How does an antibody hold a surface where charged side chains lie beside exposed aromatic rings and open backbone? Burying a polar group costs it the water around it, so close packing has to be balanced against finding that group a new partner. This site, on a STAS domain-containing protein from Gammaproteobacteria, poses that problem across helices, strands and loops.

Target sequence: MSVESKLSTDNTTLVISVKGVFDFNLLNEFRRAYSVENMKVEKVIVDMRNTTAIDSSALGMLLNMNRYLEKFGVEIFIENSNEDVKGVFDITHFNKIFTIE

Starting antibody Fv: VH: DVQLQESGPSLVKPSQTLSLTCSVTGDSRYRKYASWIRKFPGNRLEYMGYVHSSGILYYNPSLKSRISITRDTSKNQYYLDLNSVTTEDTATYYCANKTLRYWGQGTLVTVSA VL: DIVLTQSPATLSVTPGNSVSLSCRASQSIYEHLHWYQQKSHESPRLLIKASSYRLSGIPSRFSGSGSGTDFTLSINSVETEDFGMYFCQQTEDDPLTFGGGTKLEIK

The predicted pose of the binder on its target:
Amino acid sequence: MSVESKLSTDNTTLVISVKGVFDFNLLNEFRRAYSVENMKVEKVIVDMRNTTAIDSSALGMLLNMNRYLEKFGVEIFIENSNEDVKGVFDITHFNKIFTIE
Amino acid sequence: DVQLQESGPSLVKPSQTLSLTCSVTGDSRYRKYASWIRKFPGNRLEYMGYVHSSGILYYNPSLKSRISITRDTSKNQYYLDLNSVTTEDTATYYCANKTLRYWGQGTLVTVSA
Amino acid sequence: DIVLTQSPATLSVTPGNSVSLSCRASQSIYEHLHWYQQKSHESPRLLIKASSYRLSGIPSRFSGSGSGTDFTLSINSVETEDFGMYFCQQTEDDPLTFGGGTKLEIK
Repeated sequence: MSVESKLSTDNTTLVISVKGVFDFNLLNEFRRAYSVENMKVEKVIVDMRNTTAIDSSALGMLLNMNRYLEKFGVEIFIENSNEDVKGVFDITHFNKIFTIE
Repeated sequence: DVQLQESGPSLVKPSQTLSLTCSVTGDSRYRKYASWIRKFPGNRLEYMGYVHSSGILYYNPSLKSRISITRDTSKNQYYLDLNSVTTEDTATYYCANKTLRYWGQGTLVTVSA
Repeated sequence: DIVLTQSPATLSVTPGNSVSLSCRASQSIYEHLHWYQQKSHESPRLLIKASSYRLSGIPSRFSGSGSGTDFTLSINSVETEDFGMYFCQQTEDDPLTFGGGTKLEIK
């Protein structure tokens, strides 16, 4: 399991890709992915196509990221989650906080 | 990219309801939020509120008894209703995305008898 | 509500000279202050976000600085297309609020 980040060629978009189980073990990697001097980006996409599962600690990490980036005028999108992860987002009402596709 | 466009009447009589539409086209990511902002004569800007496609909304407390922001997600349209208007509500009305990065062109609404 | 006070209200400048526009917040907003330009008959255009981050496509003569309560937008060597209104806006707390604006006009 791992976190990768990639800045778009025009520097407007940060894509954070989470591979495997998104849980507390990824805390430092996830925090570093969005805490770098990339605050000039206009949006962050959390790409979950390779994310197999998510737990409550990872939900907290997403909420912390949102509180931090929102004040910098950065919009956050969660994309490509599988049915199990979408189920967690539905139960926890994360679509009320994030744009999830 | 994203385009936002306001539409609605340019003249409203006092005590009536001001009703405007924001149509959002382009990048599907930006079709989930609409914010409303107005600019009064004299260049004062006021944030009015927002709605998310899920139905979550925020109203500026200064307007909460008069404002309604709604949406039709199938049309990518967002609606502003401001009840019981007075001449003090004469302003240019804008819609924008969540972060106020992308703005519509604005529409001037005059409230007069 | 967080009040943003912009000064001066009007700033007259000869093209080629440099200017600084001030925005003061009624309480600390950290770096969560953004700058917009609005020319006549146009919508607001975001120039600088989070105090100092210039948006792609904004000329390098624009820069921002400050944190806490005192913020500055600087325009180095003003050009004729820079004349218009400038607003600051905060994202620290709801409701989002704007400053009263500074009109930049030709001397």

All structures here are models, and the effects on binding are estimates that no experiment has tested. Numbering is sequential along each chain, and antibody residues are labelled heavy or light. Each variant is built on and compared with the template, the best design so far.

Q: What happens when light Glu31Asp is combined with light Leu55Val?

A: The predicted effect is negative. In CDR-L1, light Glu31 rests against target Phe72, which the shorter Asp hardly reaches. Light residue 55 grazes target Glu42 either way. Light Lys49 also loses its hydrogen bond to the target Phe72 backbone, so a looser hold on that residue may be responsible.

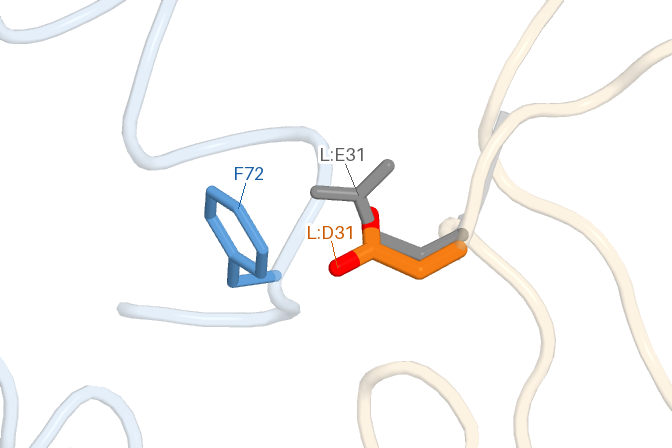
Light Glu31Asp beside target Phe72, with the old side chain gray, the new one orange and target residues blue. These views use one predicted model apiece and draw its polar contacts as dashes; the discussion ignores those that don't recur across predictions.

Q: How do heavy Arg29Ile and heavy Tyr33Arg, both in CDR-H1, fare together?

A: The calculation strongly disfavors them. Heavy Ile29 still packs on target Phe77 but cannot keep arginine's salt bridge to target Glu79, and heavy Tyr30 leaves that ring. New salt bridges, from heavy Arg33 to target Glu75 and heavy Asp27 to target Lys43, apparently fail to compensate.

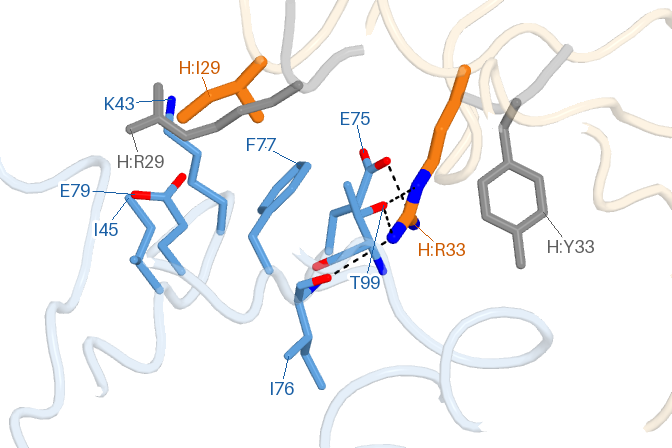
Heavy Arg29Ile and Tyr33Arg near target Glu75, Phe77, Glu79 and Thr99.

Q: What about heavy Arg29Pro with heavy Tyr30Thr?

A: The predicted effect is strongly negative. The pair removes the bridge to target Glu79 and the tyrosine ring lying on target Glu75 and Phe77. The variant cannot be placed reliably on the target, so its contacts are unknown.

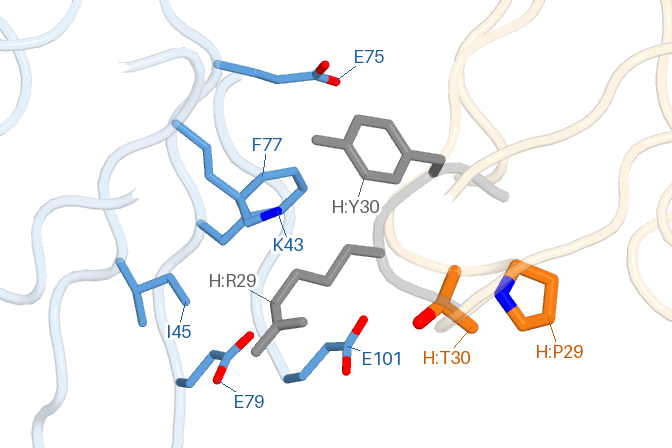
Heavy Arg29Pro and Tyr30Thr, laid onto the earlier pose, near target Glu75, Phe77 and Glu79.

Q: What does heavy Arg29Val do alone?

A: It is strongly disfavored by the calculation. Valine touches target Phe77 but offers target Glu79 no charge, and heavy Tyr30 and Arg101 lose packing. Arginine probably suits this strand because its stem covers the ring while its tip reaches the acid.

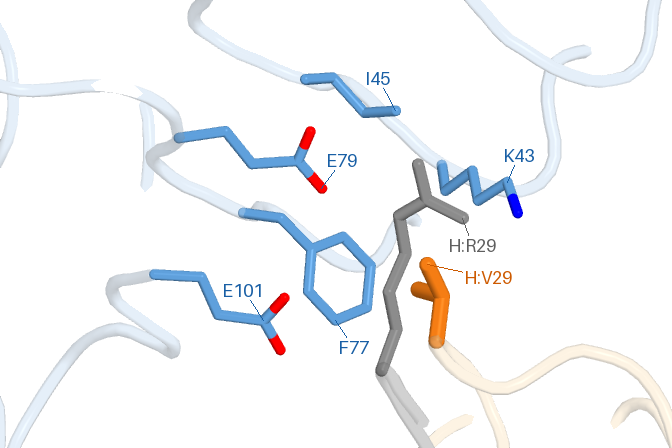
Heavy Arg29Val near target Phe77 and Glu79.

Q: In CDR-H3, what follows from heavy Asn97Leu plus heavy Thr99Ile?

A: A large negative effect is predicted. In the template, heavy Asn97 hydrogen-bonds to target Glu75, and heavy Thr99 fits against target Gly73 and Glu75. Hydrocarbon side chains may leave that carboxylate poorly satisfied, but no dependable pose emerges to show this.

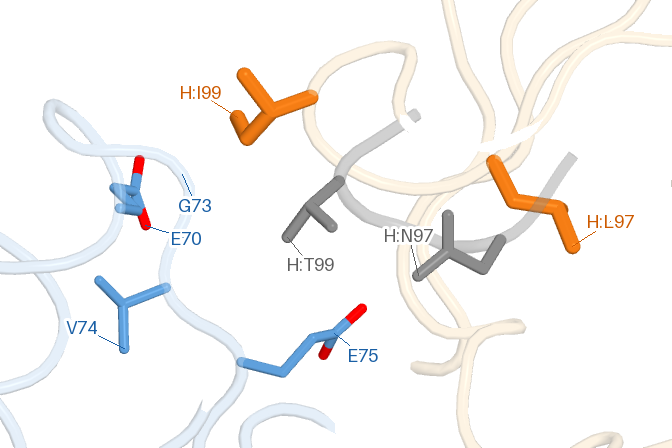
Heavy Asn97Leu and Thr99Ile near target Gly73, Val74 and Glu75.

Q: How does light Asp94Ser, in CDR-L3, compare?

A: The calculation favors it, and it joins the template. Neither side chain touches the target consistently, so contacts do not explain the gain.

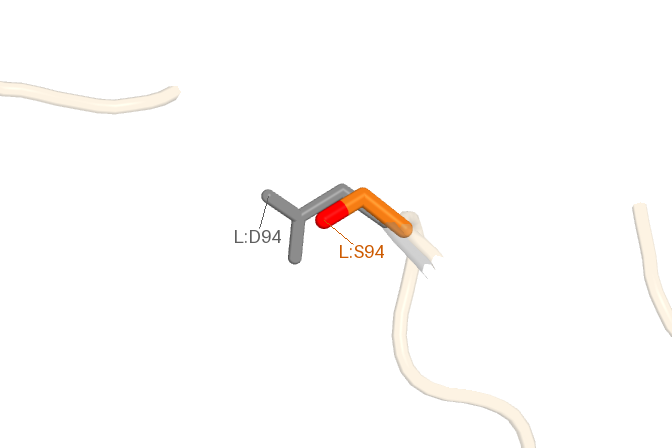
Light Asp94Ser, with no target residue close enough to draw.

Q: What comes of heavy Ile56Ser in CDR-H2?

A: The predicted effect is positive, and the mutation is carried forward. Isoleucine only packs against target Lys96, whereas serine also hydrogen-bonds to its backbone. A small hydroxyl seems well matched to that exposed backbone. Heavy Thr99 gains contact with target Val74 too.

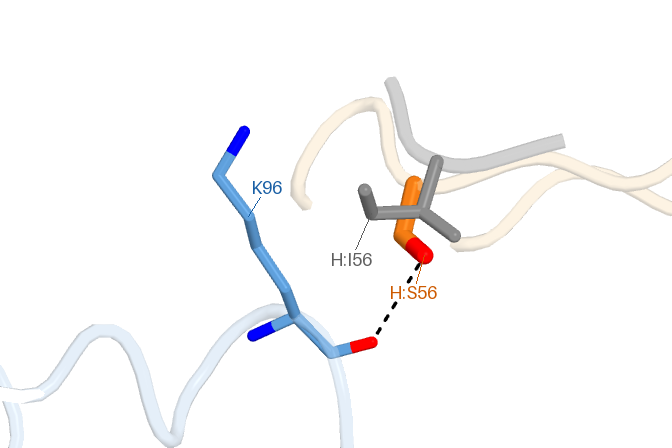
Heavy Ile56Ser beside target Lys96.

Q: And light Glu92Tyr, in CDR-L3?

A: This variant is heavily disfavored by the calculation. Glutamate lies along target Lys71 and pairs with its charge, while tyrosine makes no lasting contact. Light His32 gains a backbone hydrogen bond, but heavy Ser56 loses its own and nearby packing loosens. The salt bridge probably anchors this loop.

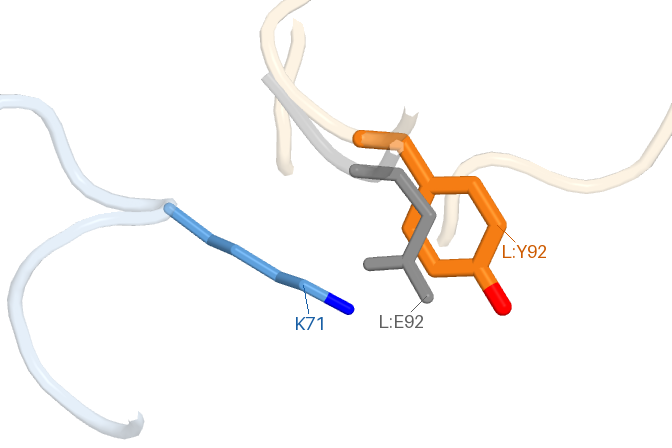
Light Glu92Tyr beside target Lys71.

Q: What is the effect of heavy Tyr30Asn?

A: It is predicted to be negative. In the current template, tyrosine covers target Glu75 and Phe77 and hydrogen-bonds to target Lys43. Asparagine, though polar, appears too short for either job. The bond from heavy Asn97 to target Glu75 also disappears.

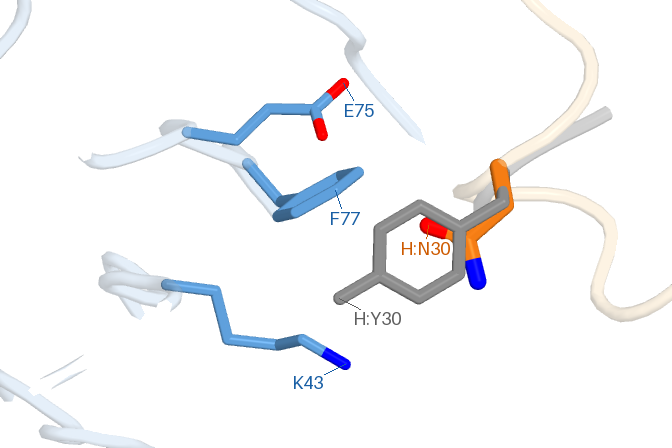
Heavy Tyr30Asn near target Lys43, Glu75 and Phe77.

Q: How does heavy Tyr30Leu fare with heavy Asn97Asp?

A: The calculation disfavors the pair by a wide margin. Leucine only brushes target Glu75 and Phe77, while aspartate puts a negative charge beside target Glu75 where an amide formed a hydrogen bond. Heavy Arg29 also nears the like-charged target Lys43. Lost packing and repulsion may both contribute.

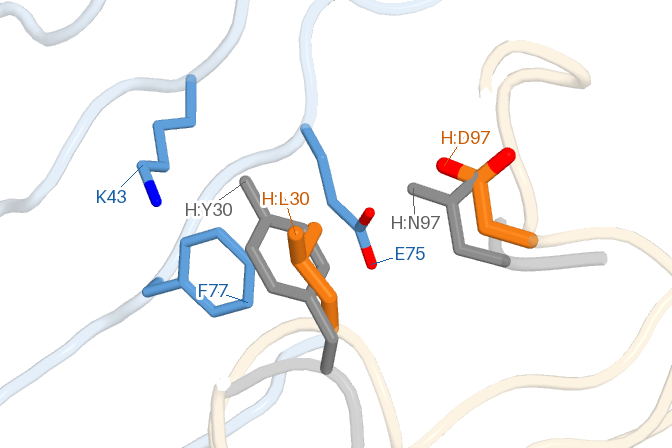
Heavy Tyr30Leu and Asn97Asp near target Lys43, Glu75 and Phe77.

Q: What happens with the framework mutation light Lys49Phe?

A: The predicted effect is sharply negative. Lysine hydrogen-bonds to the backbone of target Met39, Val41 and Phe72, and packs on target Lys40. A phenyl ring cannot donate those bonds, which may be why the model finds no convincing pose.

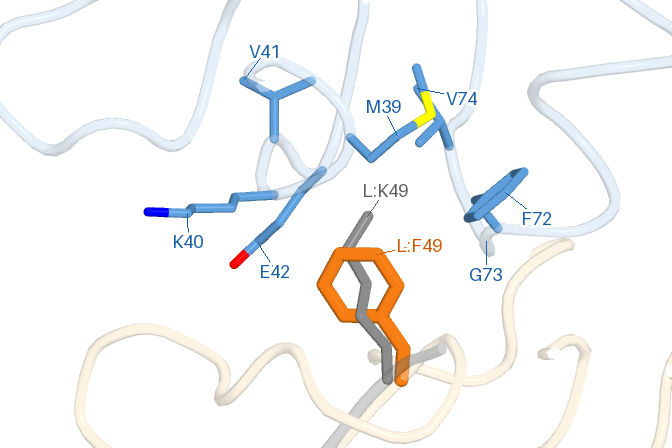
Light Lys49Phe, laid onto the earlier pose, near target Met39, Lys40, Val41 and Phe72.

Q: What does light Leu55Phe do in CDR-L2?

A: The calculation disfavors it. Phenylalanine presses on target Glu42, which leucine merely grazes. The added contact plausibly crowds a carboxylate that is better served by water and polar partners.

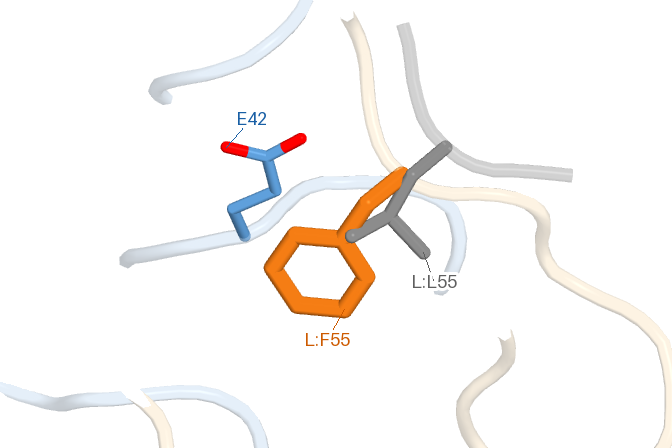
Light Leu55Phe beside target Glu42.

Q: How does light Glu31Met compare?

A: The predicted effect is neutral, and the template keeps glutamate. Both side chains lie against target Phe72, suggesting that reach matters more than charge here.

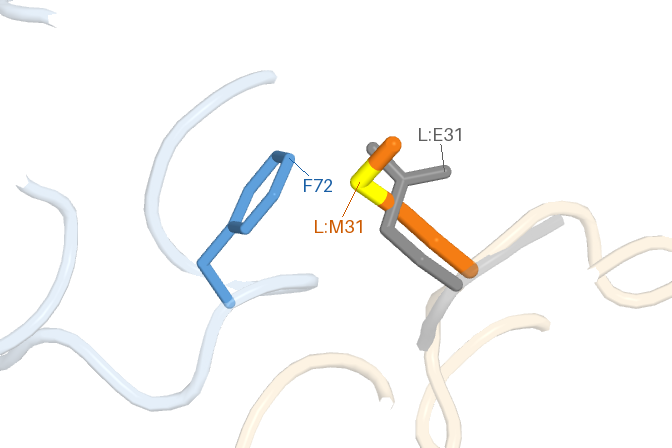
Light Glu31Met beside target Phe72.

Q: What results from light Ser56Asn together with light Thr91Arg?

A: The pair is favored by the calculation, and both enter the template. In CDR-L2, light Asn56 hydrogen-bonds to the backbone of target Asp10, where serine had no steady contact. In CDR-L3, light Arg91 trades threonine's bond to the target Lys71 backbone for one to the target Glu70 backbone, and packs on target Lys71 and Gly73. Light His34 now bonds to the target Lys71 backbone. Longer donors seem to reach more backbone, though neither mutation can be credited alone.

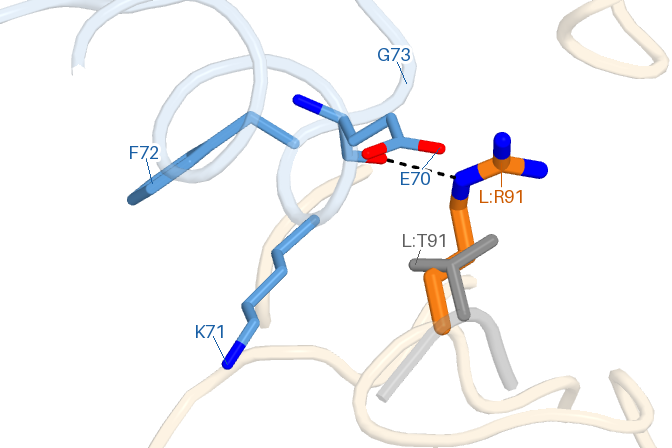
Light Thr91Arg near target Glu70, Lys71, Phe72 and Gly73.

Q: What about light His34Ser in CDR-L1?

A: The calculation is essentially indifferent, and histidine stays. Serine gives up both the bond to the target Lys71 backbone and the packing on target Phe72. The contacts do not explain why this costs so little.

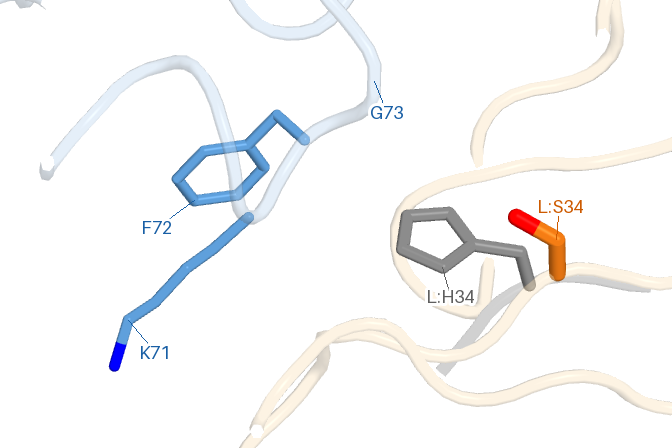
Light His34Ser near target Lys71, Phe72 and Gly73.

Q: How do heavy Ser54Leu and light Arg91Tyr fare?

A: Their predicted effect is strongly negative. Heavy Ser54, in CDR-H2, sits at the fringe of target Asn95 and Lys96, while light Arg91 bonds to the target Glu70 backbone. Either replacement might fit poorly, and without a trustworthy pose the cause remains open.

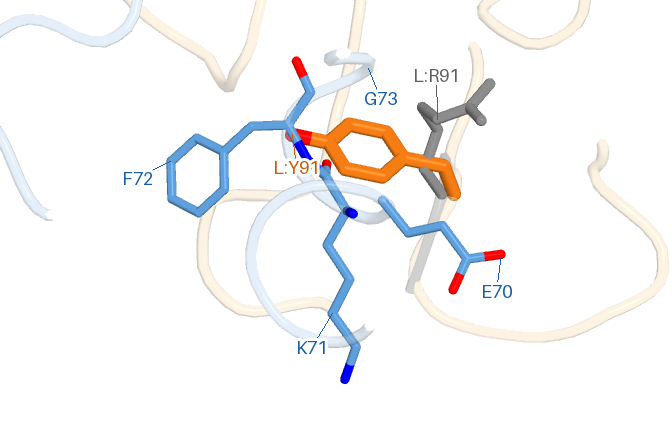
Light Arg91Tyr, laid onto the earlier pose, near target Glu70, Lys71 and Gly73.

Q: What follows from heavy Arg29Pro with heavy Arg101Asn?

A: The calculation disfavors this combination. Proline keeps contact with target Phe77 but drops the bridge to target Glu79. In CDR-H3, heavy Asn101 scarcely reaches target Glu42, arginine's salt-bridge partner. Heavy Tyr30 and Asn97 also release target Glu75. Leaving these acids less well paired is a likely cost.

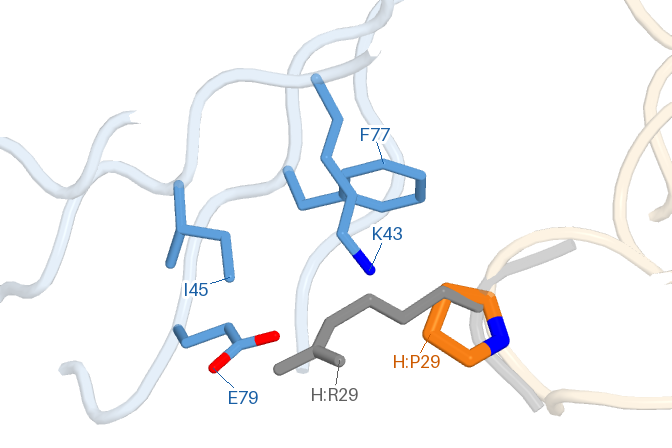
Heavy Arg29Pro near target Phe77 and Glu79.

The best design overall carries heavy Ile56Ser and light Ser56Asn, Thr91Arg and Asp94Ser. The calculation favors it strongly over the start and models its interface with confidence.

Final antibody Fv: VH: DVQLQESGPSLVKPSQTLSLTCSVTGDSRYRKYASWIRKFPGNRLEYMGYVHSSGSLYYNPSLKSRISITRDTSKNQYYLDLNSVTTEDTATYYCANKTLRYWGQGTLVTVSA VL: DIVLTQSPATLSVTPGNSVSLSCRASQSIYEHLHWYQQKSHESPRLLIKASSYRLNGIPSRFSGSGSGTDFTLSINSVETEDFGMYFCQQREDSPLTFGGGTKLEIK

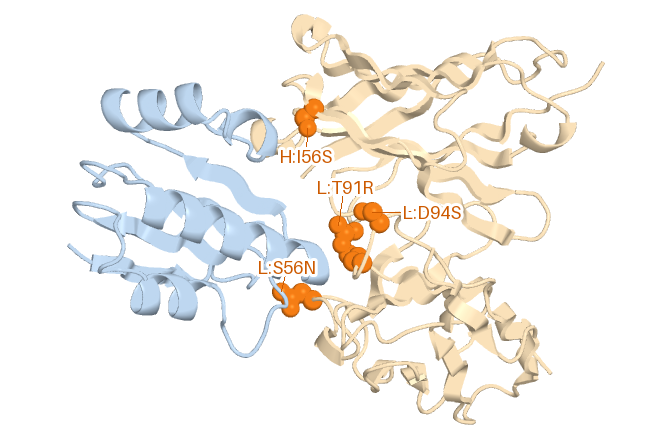
The final complex, with the target pale blue, the antibody pale orange and side chains that differ from the start as orange spheres.

Against this target, the predictions favor complementary charges: arginine at heavy 29 for target Glu79, glutamate at light 92 for target Lys71 and, less certainly, arginine at heavy 101 for target Glu42. Around target Glu75 and Phe77, they favor tyrosine at heavy 30, with a neutral hydrogen-bond donor at heavy 97 supported only by paired mutations.

Exposed target backbone appears to want donors: lysine at light 49, serine at heavy 56 and, as a pair, light Asn56 and Arg91. Beside target Phe72, light 31 accepts glutamate or methionine and light 34 tolerates serine, while serine is preferred to aspartate at light 94. The predictions argue against trading salt bridges or backbone bonds from heavy 29, light 49 or light 92 for hydrophobic bulk, pressing a ring onto target Glu42, or placing an acid beside target Glu75.